# Interface swaps in a nanobody against a bacterial cyclase

Target, a bacterial cyclase (possibly a single domain of it): MPTIFLQHRVADYESWRPAYDEDVERRSAAGLSEIGVFRKTGDENLVLLVWGAENVESFQAMLNSEDLKHKMQEAGVVSEPEIWIGEGL

Starting binder, a nanobody (VHH): DVQLVESGGGSVQAGGSLRLSCAASGRTGSLFIRAWFRQAPGKEREFVVAINLLLGTASYADSVKGRFTISVDNAKDTVYLQMNSLKPEDTAVYYCAAKGIWNTDPDDADYWGLGTQVTVSS

The two are predicted to dock like this:
Amino acid sequence: MPTIFLQHRVADYESWRPAYDEDVERRSAAGLSEIGVFRKTGDENLVLLVWGAENVESFQAMLNSEDLKHKMQEAGVVSEPEIWIGEGL
Amino acid sequence: DVQLVESGGGSVQAGGSLRLSCAASGRTGSLFIRAWFRQAPGKEREFVVAINLLLGTASYADSVKGRFTISVDNAKDTVYLQMNSLKPEDTAVYYCAAKGIWNTDPDDADYWGLGTQVTVSS
Repeated sequence: MPTIFLQHRVADYESWRPAYDEDVERRSAAGLSEIGVFRKTGDENLVLLVWGAENVESFQAMLNSEDLKHKMQEAGVVSEPEIWIGEGL
Repeated sequence: DVQLVESGGGSVQAGGSLRLSCAASGRTGSLFIRAWFRQAPGKEREFVVAINLLLGTASYADSVKGRFTISVDNAKDTVYLQMNSLKPEDTAVYYCAAKGIWNTDPDDADYWGLGTQVTVSS
């Protein structure tokens, strides 16, 4: 099953986290399940999201949407997502 | 600290072919749009082709459709431009460009290469 590693910077983690949590239905509709949310040690506003993906194409379409871009920017995401997709071994 | 390095430019007679390469290095993990632009002397820089690495889709300027093909080697983080049926009008400096999907300006990019000269003689 594909695993998605998505990294972005947020302006303020405490403000961003509730907005992320509220957007769970978009992720579920794209076939994503949360594996974890991490902050980089020593860089508190650099966030790594780890998701299981039922369908990589659905994730790619979600990420390319204008509505998600708008929601991420409103939530305080200040960098474009950096993405790595892996296959579990 | 992203770097884009073009290669493969040169001189060719009309009707000939060239293949350009653009190797990307550095932190490119958000740069899902890769593109080629060109600039002839005395003209504005113009769009040639872009590929969305996230969707795998490409979009071409009308003037090059059917003659130019963009492709990707993901392992080398390198994009290629195969240019066939070249015309004197294709003579220009060709620039590799990269950007994130949030930069929707079709004439802009976040990073640019230094360019490679393509000369097509009659």

The site spanned helix, loop and strand. The binder's CDR3 placed Ile101 against target Leu63, and Trp102 among target Lys69, Met72, Gln73, Val77 and the Ser79–Pro81 loop. CDR2 met target Gln60, Leu63 and Asn64, while CDR1 lay along target Glu80 and the strand residues Glu82 and Ile83.

All structures and binding outcomes here were predicted in silico, not measured. Numbering ran sequentially along each chain, without an antibody scheme. Every swap was made in the binder and judged against the reference, meaning the best design up to that point.

## Ser30→Thr

With Ser30→Thr applied, predicted binding was greatly reduced. Ser30 in CDR1 had rested against target Glu80, and the variant could not be placed reliably on the target. Threonine keeps the hydroxyl but branches next to the backbone, which may have crowded the loop. The starting design remained the reference.

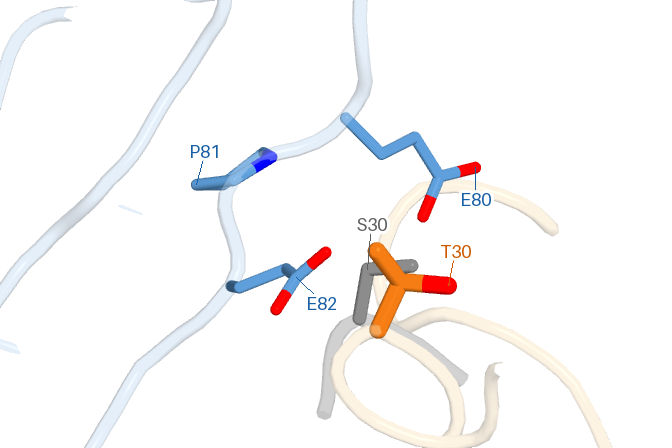
Ser30→Thr, with the old side chain in gray, the new one in orange and target Glu80, Pro81 and Glu82 in blue. Dashes in these pictures mark polar contacts in a single prediction; only those that persist from model to model count as bonds in the text.

## Arg27→Trp/Phe32→Val

After Arg27→Trp/Phe32→Val, the computed affinity was lower. In CDR1, Arg27 had formed a salt bridge with target Glu82, and Phe32 had leaned on target Ile83. The swaps removed a complementary charge and shrank a hydrophobic side chain. Either could have mattered, and no dependable binding geometry emerged to distinguish them.

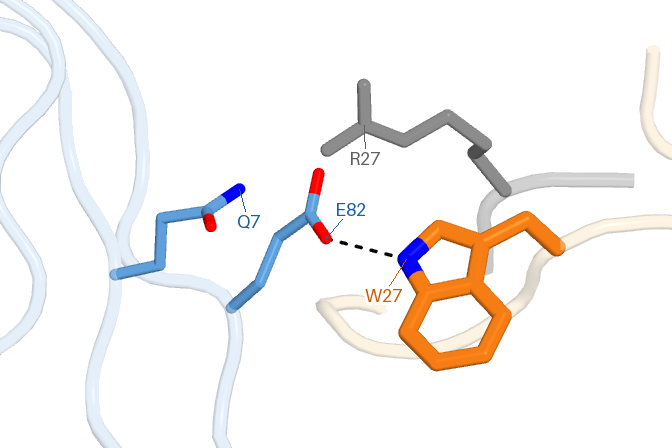
Arg27→Trp with target Gln7 and Glu82.

## Ile101→Phe

With Ile101→Phe, the binder was predicted to hold the target about as tightly as the reference did. Ile101 in CDR3 had touched target Leu63 and made a backbone hydrogen bond to Glu80. Phenylalanine kept both, reached target Lys69, Met72 and Pro81, and added a backbone bond to Lys69.

Elsewhere, packing was rearranged, and hydrogen bonds were lost from binder Gly29 to target Ile83 and from binder Asn52 to target Asn64. Gains and losses may have cancelled, and the variant was not adopted.

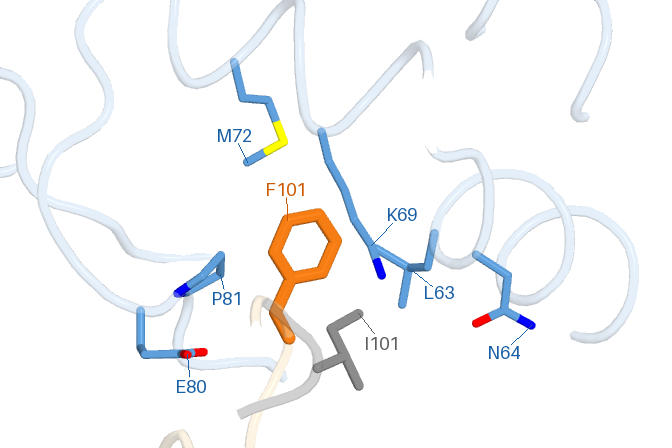
Ile101→Phe among target Leu63, Lys69, Met72, Glu80 and Pro81.

## Gly100→Gln

Against the target, the Gly100→Gln variant was predicted to perform far worse than the reference. Gly100 in CDR3 had only grazed target Glu80, so its contacts did not explain why the variant lacked a credible bound position. Glycine takes little room and allows unusual backbone angles, and the loop may have needed either property.

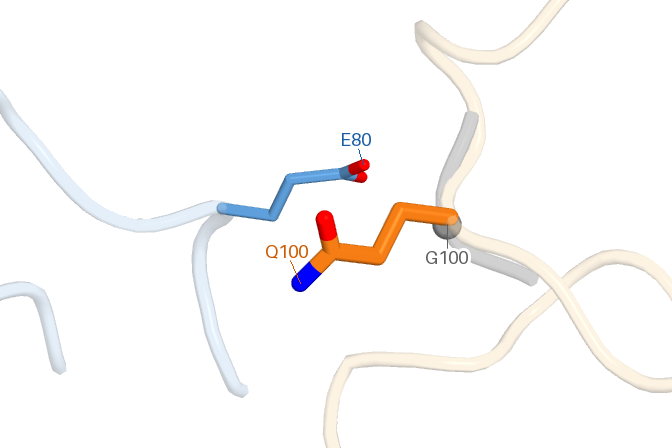
Gly100→Gln near target Glu80, with the variant laid onto the earlier design's pose.

## Ser30→Tyr/Ile101→Phe

With Ser30→Tyr/Ile101→Phe applied, modelled binding was greatly enhanced, and the variant became the reference. Tyr30 lay against target Glu80 and Glu82, where serine had reached only Glu80. Phe101 again spread across target Leu63, Lys69, Met72 and Pro81, whose nonpolar surfaces suit an aromatic ring.

In CDR2, Asn52 moved its hydrogen bond from target Asn64 to Gln60, Leu54 gained target Ile83, and Leu55 gained target Val56. Binder Gly29 and Phe32 both released target Ile83. Since Phe101 alone had been neutral, Tyr30 made the difference in this background, though it may have needed Phe101 to do so.

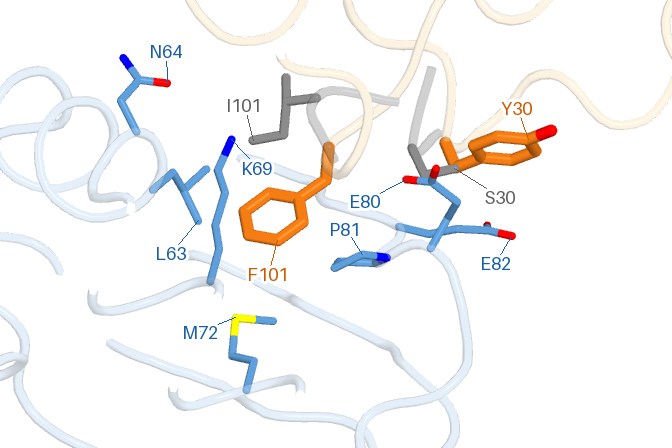
Ser30→Tyr/Ile101→Phe with target Leu63, Lys69, Met72, Glu80, Pro81 and Glu82.

## Asn52→Leu/Phe101→Trp

After Asn52→Leu/Phe101→Trp, the predicted affinity was much lower. Leucine could not replace the side-chain hydrogen bond from Asn52 to target Gln60, and tryptophan may have been too bulky for the space between target Leu63, Met72 and Pro81. The modelled complex was too uncertain to confirm either idea, and the pair was dropped.

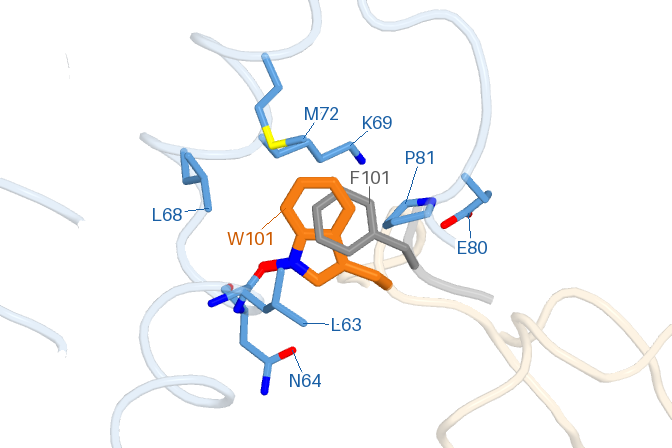
Phe101→Trp among target Leu63, Leu68, Lys69, Met72 and Pro81.

## Gly100→Leu/Asp110→Leu

Carrying Gly100→Leu/Asp110→Leu, the nanobody was expected to bind far more loosely. Both CDR3 positions had been near target Glu80, with Asp110 bringing a like charge close to it. Removing that charge might ease repulsion, yet the variant found no convincing place on the target. The loss of glycine was a plausible cause, though the pair did not isolate it.

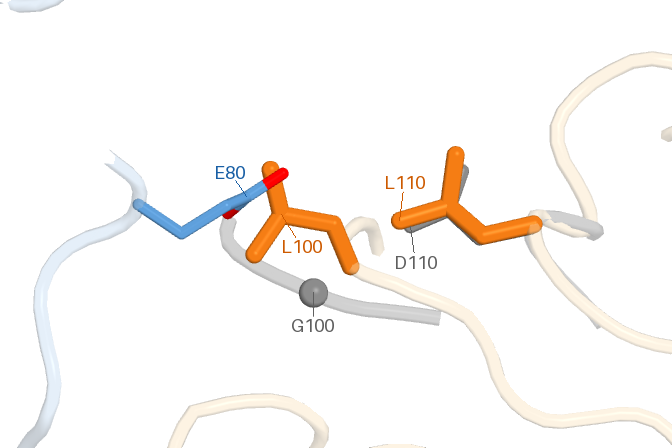
Gly100→Leu/Asp110→Leu near target Glu80, with the variant superimposed on the earlier design's pose.

## Leu55→Ile/Trp102→Leu

The Leu55→Ile/Trp102→Leu variant performed far worse than the reference in the prediction. Trp102 had covered target Lys69, Met72, Gln73, Val77, Glu80 and Pro81, and hydrogen-bonded to the backbone of target Ser79. Leucine offers neither that broad face nor a side-chain donor. Isoleucine at binder position 55 may also have fitted poorly against target Val56 and Gln60. No trustworthy complex was obtained, and neither swap was kept.

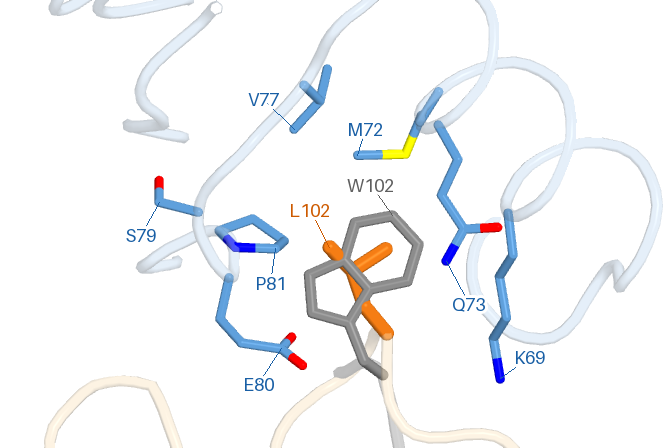
Trp102→Leu among target Lys69, Met72, Gln73, Val77, Ser79, Glu80 and Pro81.

## Thr104→Ser

With Thr104→Ser applied, predicted binding was enhanced, and the swap joined the reference. Thr104 in CDR3 had simply rested on target Lys69, whereas serine hydrogen-bonded to both Glu66 and Lys69 on the target helix. Shedding the methyl group probably let the hydroxyl turn toward these charged partners.

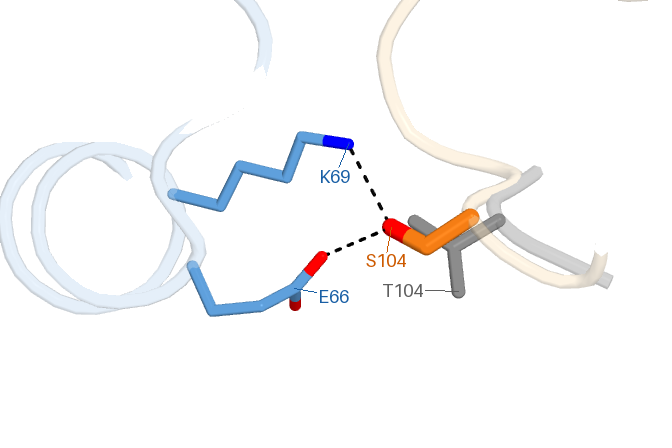
Thr104→Ser beside target Glu66 and Lys69.

## Arg27→Leu/Asp110→His

After Arg27→Leu/Asp110→His, the modelled affinity was much lower. Leucine could not keep the salt bridge to target Glu82 and offered nothing polar in exchange. Histidine removed the like charge near target Glu80 but introduced a bulkier ring. The variant's placement was unreliable, leaving each swap's share of the loss unknown.

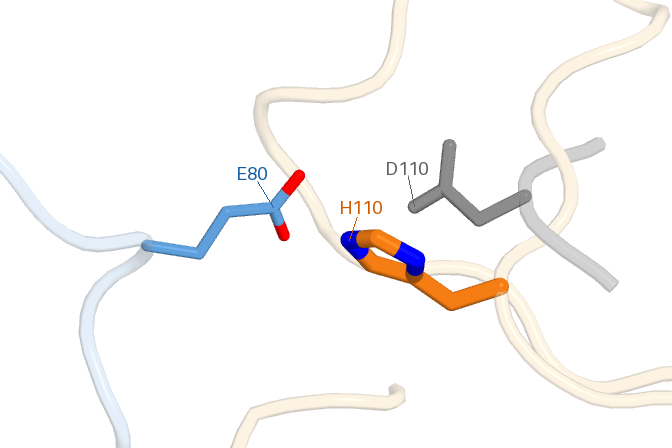
Asp110→His near target Glu80.

## Phe101→Tyr/Asp110→Asn

With Phe101→Tyr/Asp110→Asn, the binder was predicted to hold the target more loosely. Tyr101 kept the contacts of phenylalanine and added a hydrogen bond to the backbone of target Leu63. Asn110 removed the like charge and only brushed target Glu80. These apparently favorable changes did not explain the loss. One possibility was that burying the hydroxyl cost more than its bond returned.

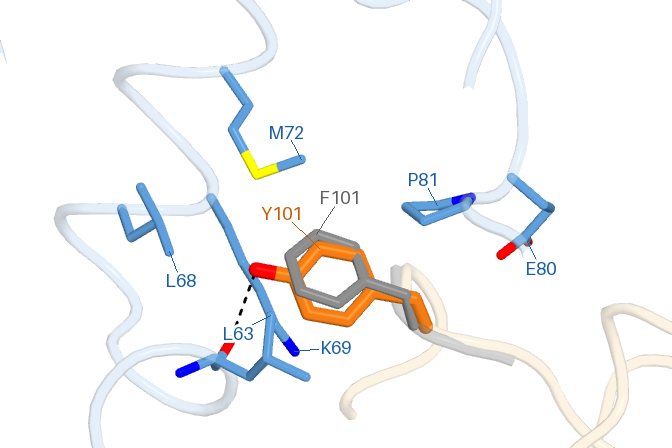
Phe101→Tyr among target Leu63, Leu68, Lys69, Met72, Glu80 and Pro81.

## Tyr30→Phe/Phe101→Ile

Against the target, the Tyr30→Phe/Phe101→Ile variant was computed to perform far worse than the reference. It gave up both the hydroxyl of the residue lying on target Glu80 and Glu82 and the ring that reached target Met72 and Pro81. No well-defined complex resulted. Isoleucine had served in the starting design, so the hydroxyl or the pairing of the two aromatics may have mattered.

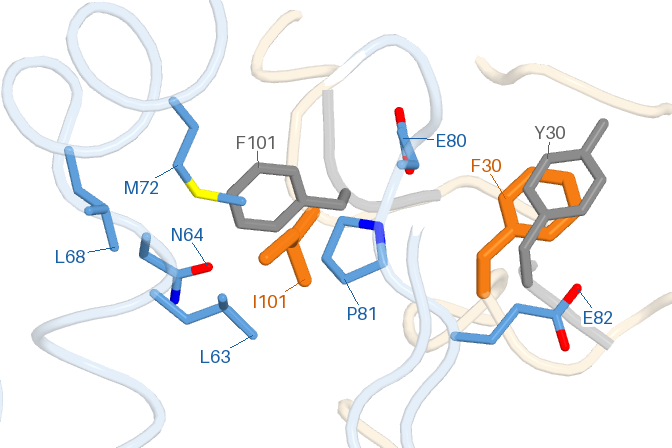
Tyr30→Phe/Phe101→Ile with target Leu63, Met72, Glu80, Pro81 and Glu82.

## Ser104→Leu

With Ser104→Leu applied, computed binding was reduced. Leucine touched target Asn64, Glu66 and Lys69 but lost serine's hydrogen bonds. Binder Phe101 also lost its hold on target Lys69, with the backbone bond passing to binder Trp102. Together with the threonine result, this suggested that the position favored a small, unhindered hydroxyl over added bulk. Serine stayed.

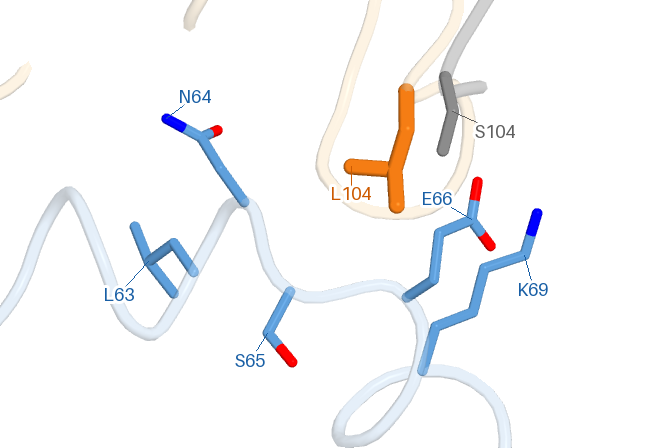
Ser104→Leu beside target Asn64, Ser65, Glu66 and Lys69.

## Gly100→Asn

After Gly100→Asn, the expected affinity was much lower. Glycine had made only glancing contact with target Glu80, yet once again a replacement left the complex unresolved. Glutamine and asparagine had now each done so alone, pointing to a need for space or backbone freedom just ahead of binder Phe101 and Trp102.

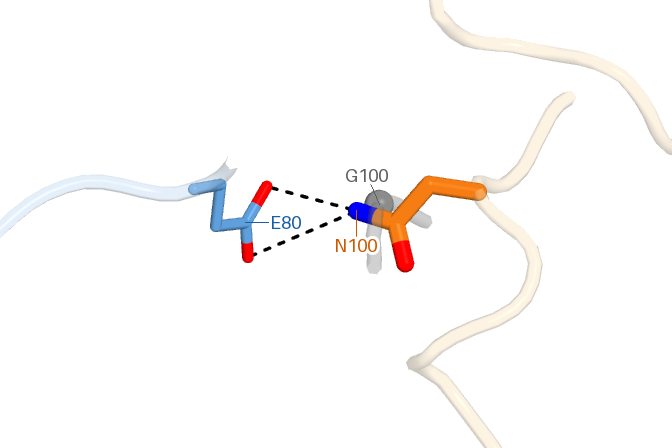
Gly100→Asn near target Glu80.

## Arg27→Tyr/Gly29→Ser

Carrying Arg27→Tyr/Gly29→Ser, the nanobody was predicted to bind more tightly, and it became the reference. Tyr27 replaced the salt bridge to target Glu82 with a hydrogen bond and close packing. Ser29 also hydrogen-bonded to that glutamate, which glycine had scarcely reached. Neutral donors seemed to serve this acidic residue well, although neither swap could be credited alone.

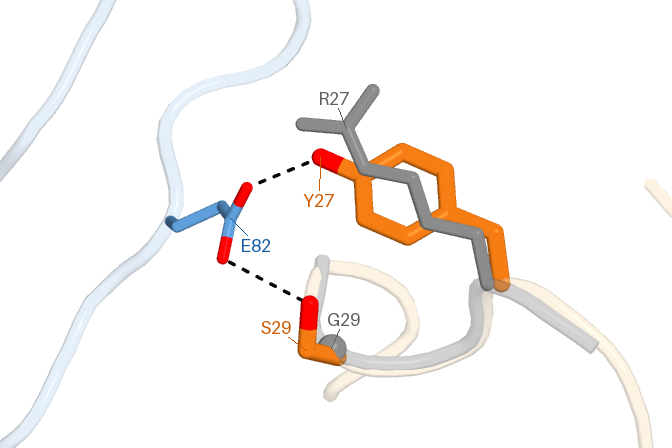
Arg27→Tyr/Gly29→Ser beside target Glu82.

## Tyr30→Arg

The Tyr30→Arg variant performed far worse than the reference in the prediction. Arginine still lay against target Glu80 and even formed a salt bridge with it, so the contacts did not account for the drop. A long, flexible, charged side chain may have cost more to immobilize and strip of water than tyrosine's ring. Tyrosine was retained.

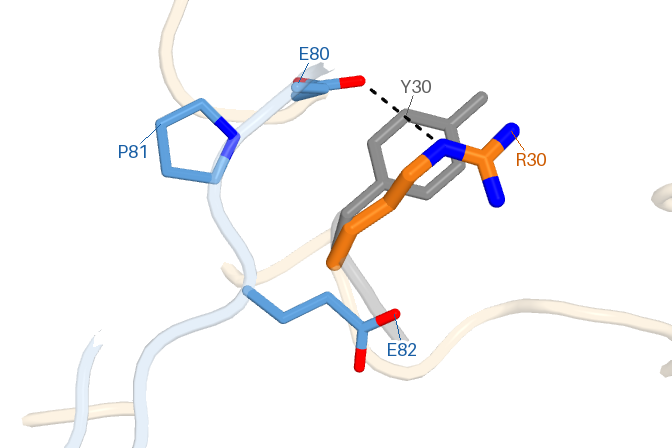
Tyr30→Arg beside target Glu80, Pro81 and Glu82.

## Ser29→Ile

With Ser29→Ile applied, modelled binding was greatly reduced. The hydrogen bond to target Glu82 disappeared, and isoleucine found no consistent partner. The binder also shifted, and its Tyr27 no longer packed against target Glu82. A branched hydrophobic residue apparently disturbed this polar arrangement, and the swap was discarded.

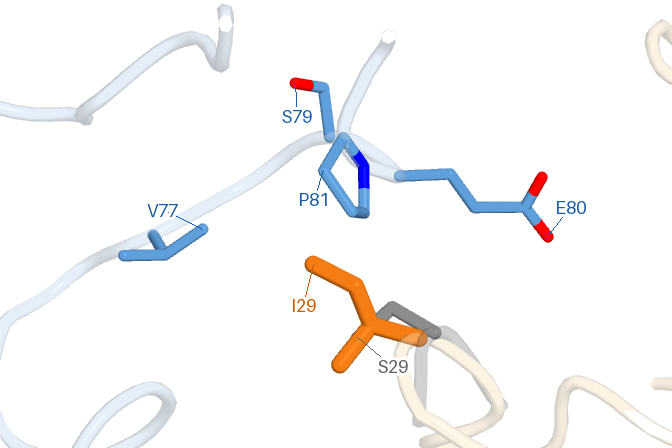
Ser29→Ile with target Val77, Ser79, Glu80 and Pro81, the old binder laid onto the new pose.

## The final design

Best design overall: DVQLVESGGGSVQAGGSLRLSCAASGYTSYLFIRAWFRQAPGKEREFVVAINLLLGTASYADSVKGRFTISVDNAKDTVYLQMNSLKPEDTAVYYCAAKGFWNSDPDDADYWGLGTQVTVSS

It carried Arg27→Tyr/Gly29→Ser/Ser30→Tyr/Ile101→Phe/Thr104→Ser. Its predicted binding was far better than that of the starting nanobody, and its interface was modelled with confidence.

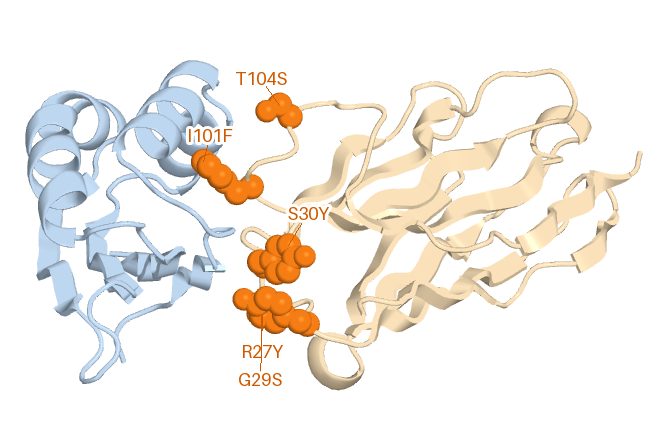
The whole final complex, with the target in pale blue, the binder in pale orange and the side chains that differ from the start as orange spheres.

## What this target wanted from a binder

The predictions favored an aromatic core in CDR3. Binder Phe101 covered target Leu63, Lys69, Met72 and Pro81, while binder Trp102 bridged the helix and the loop around target Ser79. Flanking them, the binder did best with glycine at 100 and a small hydroxyl at 104, facing target Glu66 and Lys69.

Along the acidic edge, the predictions favored neutral, hydroxyl-bearing CDR1 residues: Tyr27 and Ser29 bonded to target Glu82, and Tyr30 lay on target Glu80. In CDR2, Asn52, Leu54 and Leu55 engaged target Gln60, Ile83 and Val56, though none was tested alone.

The clearest things to avoid in the binder were a side chain at 100, hydrophobic bulk at 29 or 104, and threonine or arginine at 30. Tryptophan or tyrosine at 101, leucine at 102 and replacements of Asp110 were also disfavored, but were only tried alongside other swaps. Charge matching alone was a poor guide: variants that added a salt bridge to target Glu80, or removed the like charge beside it, were all predicted to bind more weakly.